# Side-chain substitutions in a minibinder against a TOBE domain-containing protein

The target was the TOBE domain-containing protein from Aggregatibacter actinomycetemcomitans.

Target sequence: MFNFIGLSNQLNVNLSAQGVTIDHCEGVFNIQPMPPAELLVQGKALLASRPSEIEFVNQGGIPGIVKRRSYLGEVIDYSVHIGDQELRVQKGRRDPLLNEGESCQIQFTKLHWYPAE

Starting binder sequence: HHLAITIIHIIAATVAATTLPYLTKKIKKDAKKEAKKKGGKKGKKEAKKKAKKMIKRAAGAATYIYNFMANTMTNNYLNNQ

Predicted structure:
């Protein structure tokens, strides 16, 4: 799904009374919008977001590591690892560059919640 | 400030309090359907066990909803000062 045409990232998450957690990723996150109540009962969910709908932030984000940086024409495409999961993040050439191996934090500007697989 | 914060918590608590029985009723209804579909002693026992686990999670979901709403509404209020 991820690298198919018009791709969405898919991130498996756990849902607890305290917030969102991600396997092998430290922290408890308050991710907006709130998951539907039915997913909260299931205790896990799939978070979908497009690579252009993710921002790198200095504080308050989900921690990750930049594993690869690729130039795809007009955009820079990053492979970001969140725990043992991969997300693709696409930024413009004018945005600050991150280096391979660099720690980062991400936030979603847009996302969709789905039942876990 | 304290009046607005109190109203925010009342709203969050009300939404959480109405969501919990709704989820509990839905879980019990779904468990009845699953027990009928599977049939037998083992199938009914599995459906009942699953329902108990999910009802416990419904309380956690209500808590999540309360905390999420209270925090979001408080931040929105404070940002408008």

Nothing here was measured experimentally; the structures and binding effects are all computational predictions.

## Binder helices 1 and 2

The first variant combined Y22R, A59V and F68Y, and by the model it was more likely to bind than the starting design. Binder Y22 had only grazed target E38, whereas R22 formed a salt bridge with it. Y68 kept the phenylalanine's packing against target N30, Q32 and M34 and added a hydrogen bond to the M34 backbone. Position 59 had no lasting target contact either way. Both new polar interactions plausibly helped, though their effects could not be separated. This variant became the template, the design on which further substitutions were made.

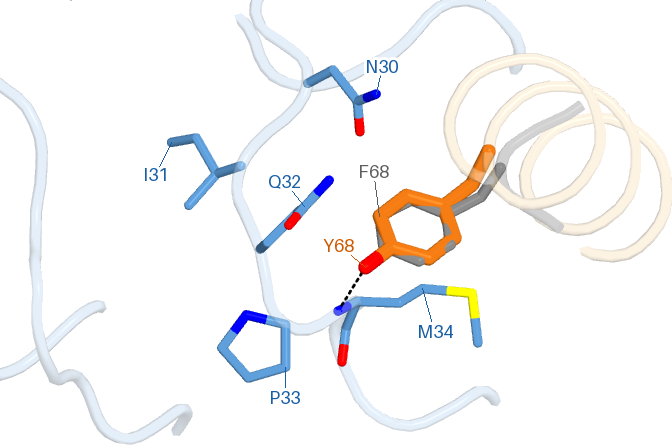
F68Y beside target N30, Q32 and M34, with the old side chain in gray, the new one in orange and target residues in blue. Each close-up shows one of several predicted models, with close polar atoms joined by dashes; a bond that most other predictions lack is treated as absent in the text.

P21V, made alone, left the design more likely to bind in the prediction. Neither residue made steady contact with the target, so the contacts did not explain the gain. Proline lacks a backbone amide hydrogen, and replacing it may have steadied helix 1 just ahead of binder R22 and L23. V21 joined the template.

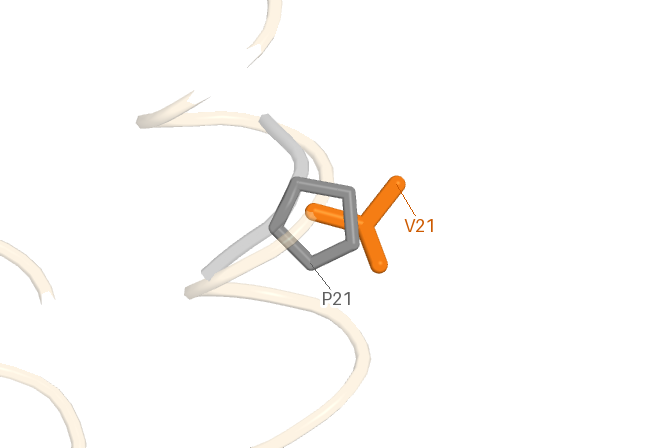
P21V on the binder, with no target residue near enough to be drawn.

## The patch around target M34 and L40

With A58N, I65E and T72I, the model judged binding far less likely. In the template, binder I65 rested against target M34 and L40, while A58 and T72 only brushed target V41 and Q32, respectively. The variant could not be placed reliably, so its contacts were unknown. Burying a carboxylate against methionine and leucine would be costly, but the other substitutions may have contributed too.

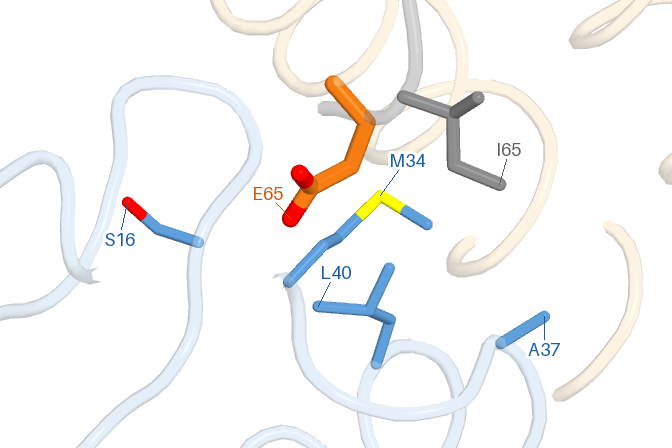
I65E, overlaid on the template's pose, with target S16, M34, A37 and L40.

Pairing L23F with Y64F made predicted binding far less likely. F23 kept the leucine's contacts with target A37 and V41 and also reached E38. F64 retained the tyrosine's target partners, A17, G19, M34, P35 and L40, and added V20, while binder R57 lost its packing against target V41. The added contacts evidently did not mean a better fit. The missing hydroxyl at 64 or the extra bulk at 23 could have been responsible, and neither substitution was kept.

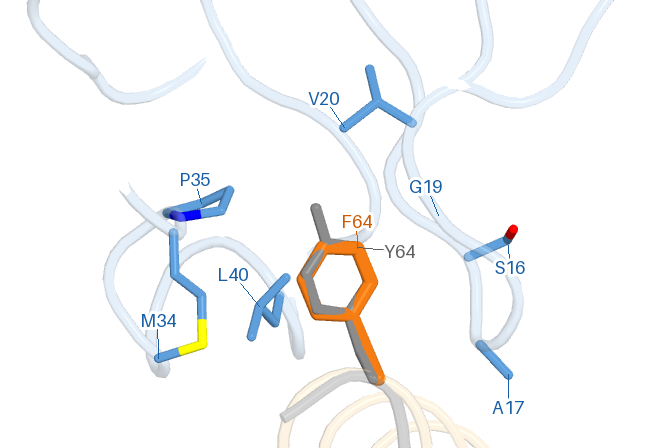
Y64F among target A17, G19, V20, M34, P35 and L40.

## Around target E38 and the N30 to M34 loop

A variant carrying R22Q and Y68H was far less likely to bind, according to the model. Neutral Q22 gave up the salt bridge to target E38 and found no stable partner. H68 still lay against target Q32 and M34 and made a hydrogen bond to N30, but the bond to the M34 backbone was gone. Histidine probably lacked the reach of tyrosine, although either loss could have mattered.

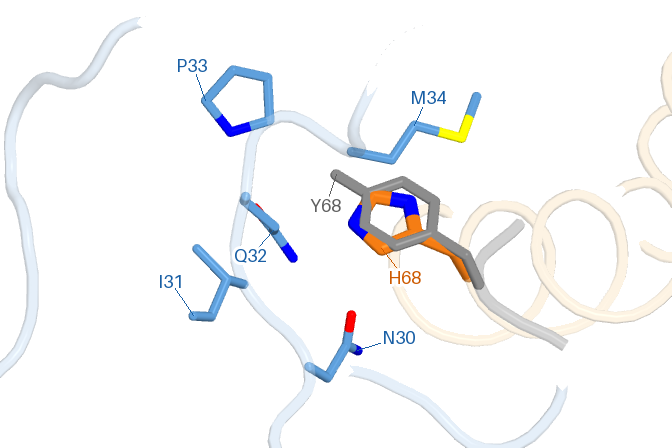
Y68H alongside the target loop from N30 to M34.

R22F and A61F together came out far less likely to bind in the calculation, with no dependable placement on the target. Phenylalanine could not reproduce the charge pairing between binder R22 and target E38. Binder A61 had sat against target L40 and V41, where there may have been room for a methyl group but not a ring.

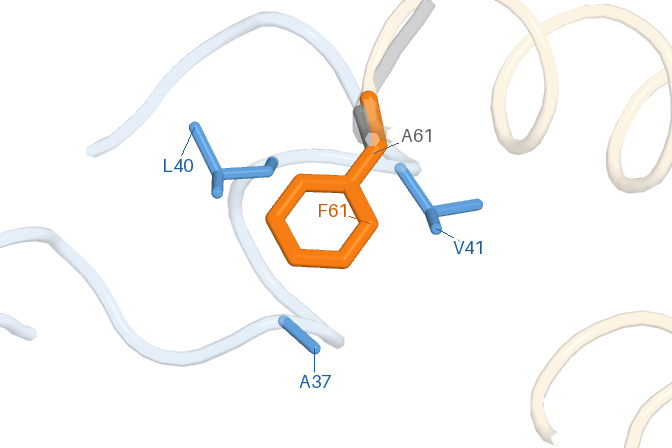
A61F next to target A37, L40 and V41.

The single substitution Y68K was enough to make binding far less likely by the model. The tyrosine had covered target N30, Q32 and M34 and bonded to the M34 backbone; with lysine, no trustworthy arrangement emerged. A flexible, charged chain was presumably a poor replacement for a flat ring holding a hydroxyl in place.

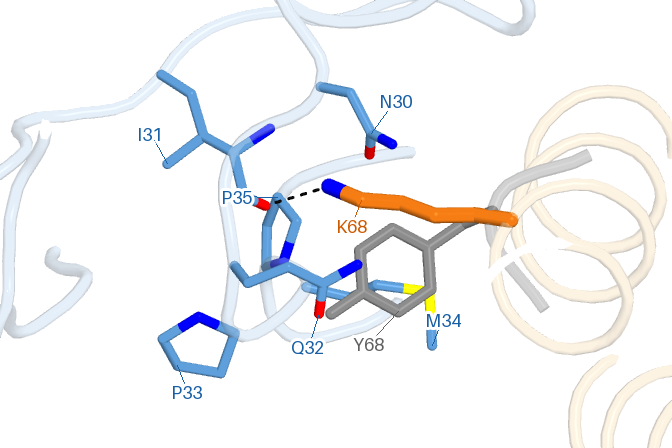
Y68K with target residues N30 through P35.

## The target helix at A37, E38 and V41

Next came R22Q, A58T and N67D, which the model found far less likely to bind than the template. Q22 again lost the salt bridge to target E38, T58 skimmed target V41 as alanine had, and D67 lost the asparagine's faint contact with target A17. Elsewhere, binder I27 and R57 picked up target V41 and G43, respectively, while binder A61, Y64 and Y68 lost their respective packing against V41, A17 and N30. That pattern suggested a shift of the whole binder, which could not be traced to one substitution.

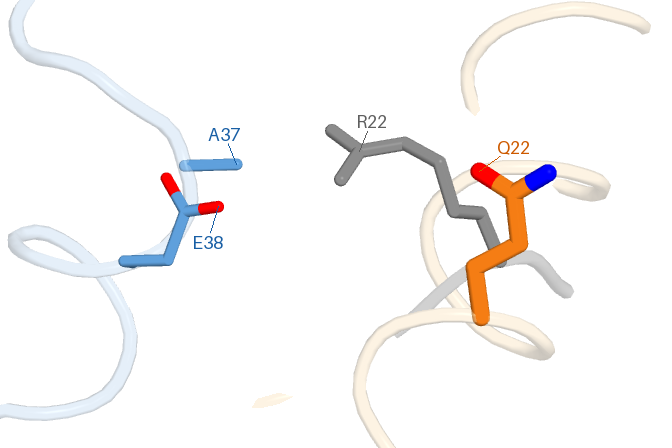
R22Q near target A37 and E38.

Combining R22A, L23Y and R57F gave a design predicted to be far less likely to bind. The template's R22 had paired with target E38, L23 had leaned on A37 and V41, and R57 had lain against V41. No reliable complex was obtained for comparison. Removing the charge pair while crowding this helix with aromatic rings was a plausible cause.

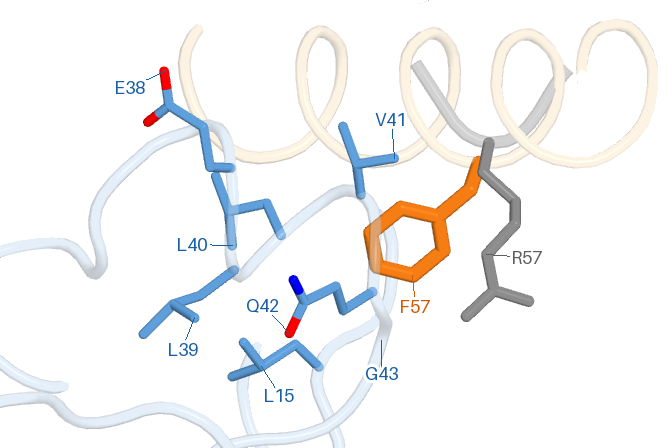
R57F, superimposed on the template's pose, near target L40, V41, Q42 and G43.

For L23M with A58G, the computed verdict was less likely to bind. Leucine's packing against target A37 and V41 dwindled to a light touch with methionine, while G58, like alanine, remained at the fringe of V41. Branched leucine may have filled this spot better, and glycine may also have loosened helix 2.

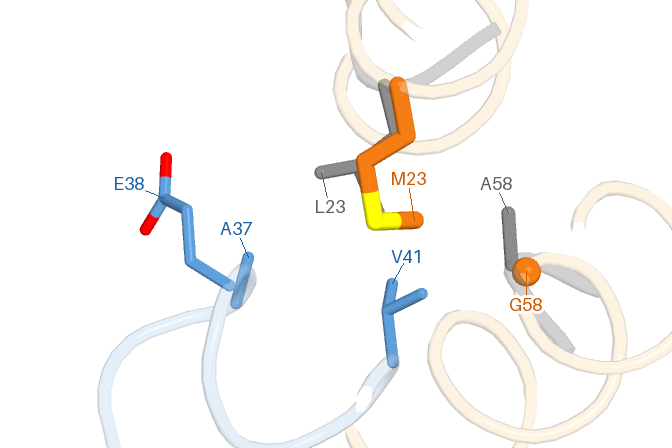
L23M and A58G opposite target A37, E38 and V41.

The model rated the variant with R22S, R57N and I65L far less likely to bind, and could not settle on how it sat. Serine removed the charge that had paired with target E38, and asparagine shortened the chain that had rested on target V41. Leucine kept position 65 hydrophobic but altered the shape offered to target M34 and L40. Whether that conservative change would have been tolerated alone remained open.

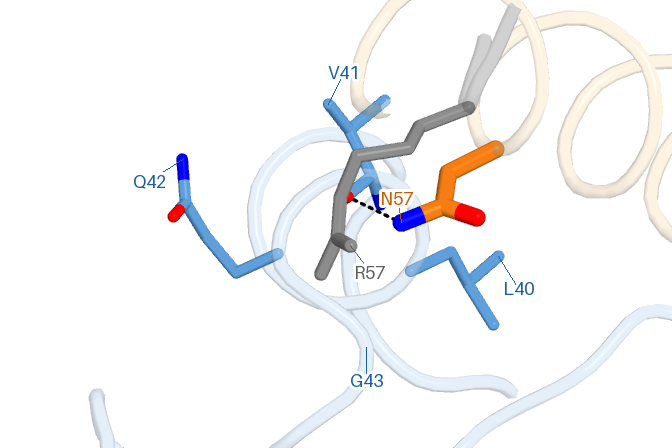
R57N beside target L40, V41, Q42 and G43.

R22L plus L23F was less likely to bind, going by the model. L22 had no steady target contact in place of the salt bridge, and F23 again spread across target A37, E38 and V41. Binder Y68 traded its packing against target N30 for P33. The setback was milder than when L23F accompanied Y64F, hinting that the Y64 hydroxyl mattered, although Y64F was never tried alone.

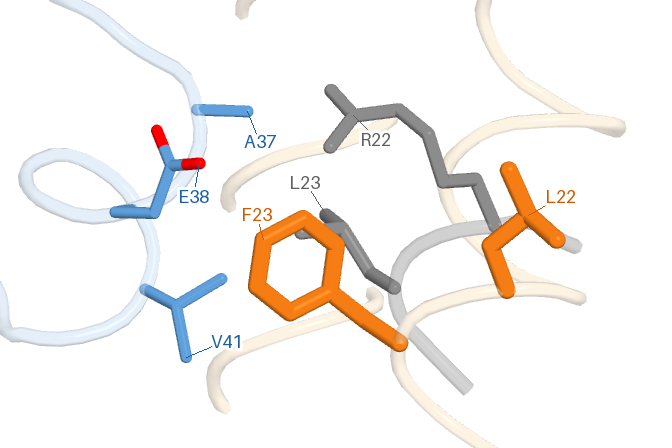
L23F and R22L facing target A37, E38 and V41.

## The target loops at A17 and N30 to M34

Introducing L23I, T63K and Y68N made the design less likely to bind in the model. I23 contacted target A37 and E38 instead of A37 and V41, and K63 only grazed target A17, where threonine had packed. N68 hydrogen-bonded to target N30 and Q32 and still touched M34, but without the backbone bond. Binder A61 also lost target V41. The new polar contacts apparently did not make up for what was given away.

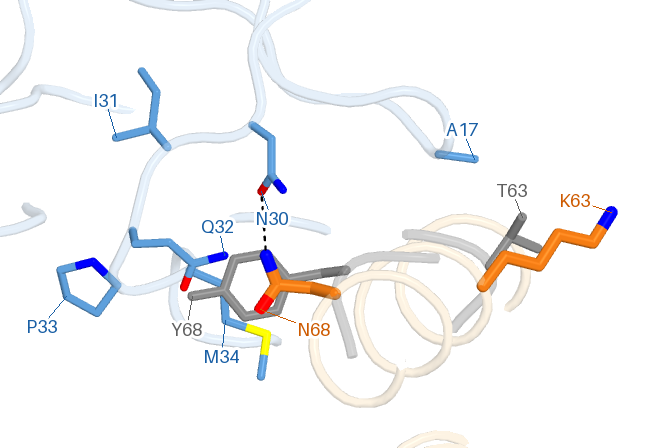
Y68N and T63K with target A17, N30, Q32 and M34.

Y68E by itself was computed to be far less likely to bind. Glutamate formed hydrogen bonds with target N30 and Q32 and stayed against M34, yet lost the bond to its backbone. Binder A61 and T63 came away from target V41 and A17, respectively, while binder L23 gained target E38. Losing the ring and partly desolvating a charge probably outweighed the new hydrogen bonds.

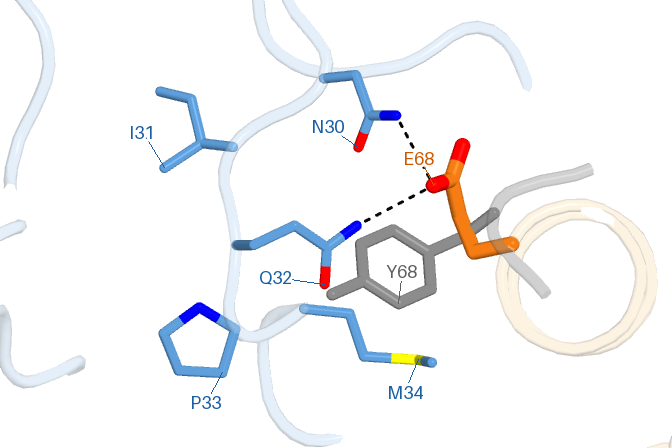
Y68E beside target N30, I31, Q32, P33 and M34.

With M54I and G60V, the design became more likely to bind, by the model. Position 54 stayed in marginal contact with target V41, but V60 packed against target A17, which glycine had hardly reached. Valine may have filled a small gap, and replacing glycine may have stiffened helix 2, though a contribution from I54 could not be excluded. Both substitutions entered the template.

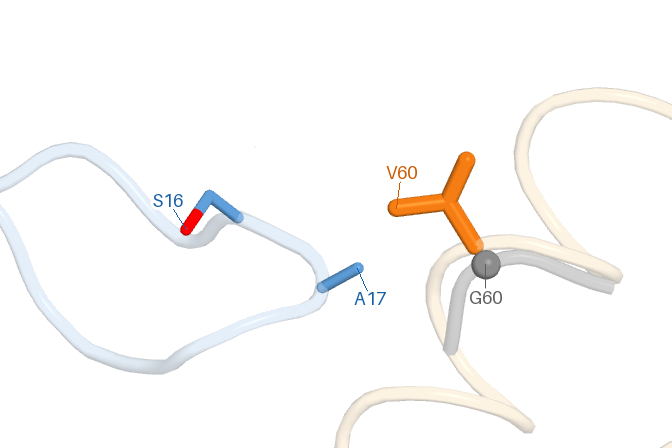
G60V next to target S16 and A17.

On this updated template, N67D with Y68K made binding far less likely in the prediction. Binder N67 had by now formed a hydrogen bond to the backbone of target A17, and Y68 still held that of M34. The variant had no credible docked arrangement. Aspartate lacks asparagine's side-chain hydrogen-bond donor, which might have hurt, but Y68K alone had already caused a large drop on the previous template.

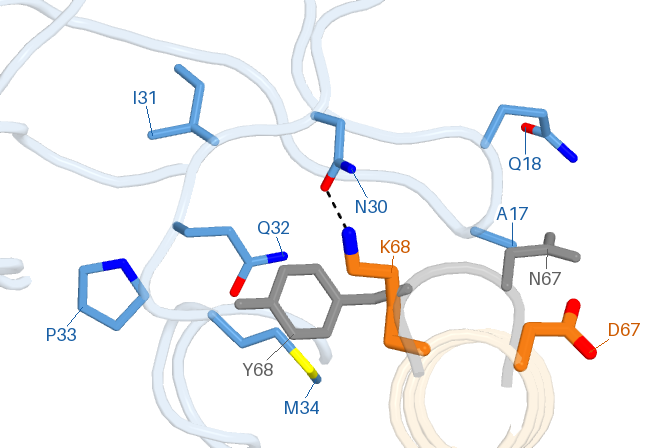
Y68K and N67D with target A17, Q18 and the N30 to M34 loop.

Y68L, as a lone substitution, was far less likely to bind according to the model. Leucine preserved packing against target N30 and M34, but lost both the Q32 contact and the hydrogen bond to the M34 backbone. Hydrophobicity alone therefore seemed insufficient here, and the template kept its tyrosine.

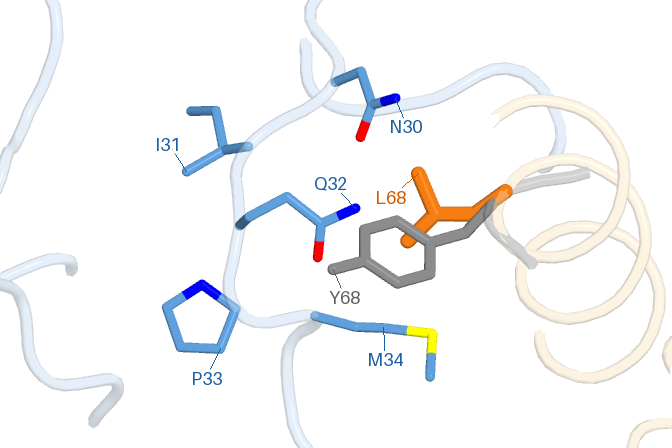
Y68L against the target loop containing N30, Q32 and M34.

## The interface as a whole

The best design carried P21V, Y22R, M54I, A59V, G60V and F68Y. By the model it was far more likely to bind than the starting design, and its interface was predicted with confidence.

Final binder sequence: HHLAITIIHIIAATVAATTLVRLTKKIKKDAKKEAKKKGGKKGKKEAKKKAKKIIKRAVVAATYIYNYMANTMTNNYLNNQ

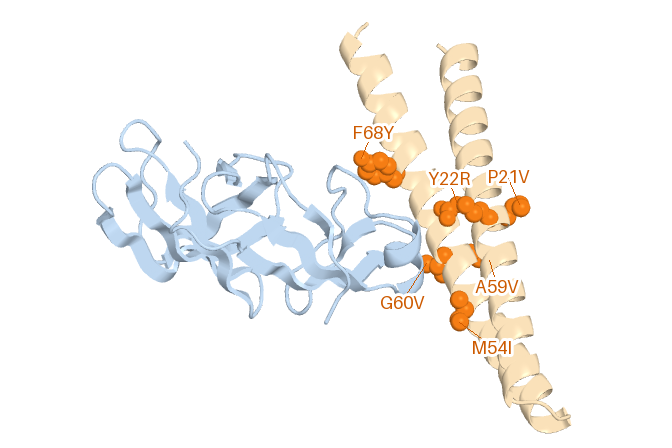
The whole final complex, with the target in pale blue, the binder in pale orange and side chains that differ from the start as orange spheres.

The predictions favored a hydrophobic center on binder helix 2: a small A61 against target L40 and V41, a branched I65 against M34 and L40, and an aromatic Y64 spanning A17, G19, V20, M34, P35 and L40. Along the target helix, they favored a positive R22 opposite E38, a leucine at 23 against A37 and V41, and a long R57 that lay against V41 and bonded to its backbone. These positions were only changed in combinations, so each preference remained an inference.

The clearest preference was for tyrosine at binder position 68, combining ring packing on target N30, Q32 and M34 with a hydrogen bond to the M34 backbone. Lysine, glutamate and leucine each made predicted binding far less likely on their own. At the edges, the favored design set V60 and T63 against target A17, with polar N67 and T72 hydrogen-bonding to the A17 backbone and target Q32, respectively.

The predictions argued against proline at binder position 21 and against replacing Y68. More tentatively, they disfavored losing the charge at 22 or the hydroxyl at 64, placing a charge at 65, and putting aromatic bulk at 23 or 61.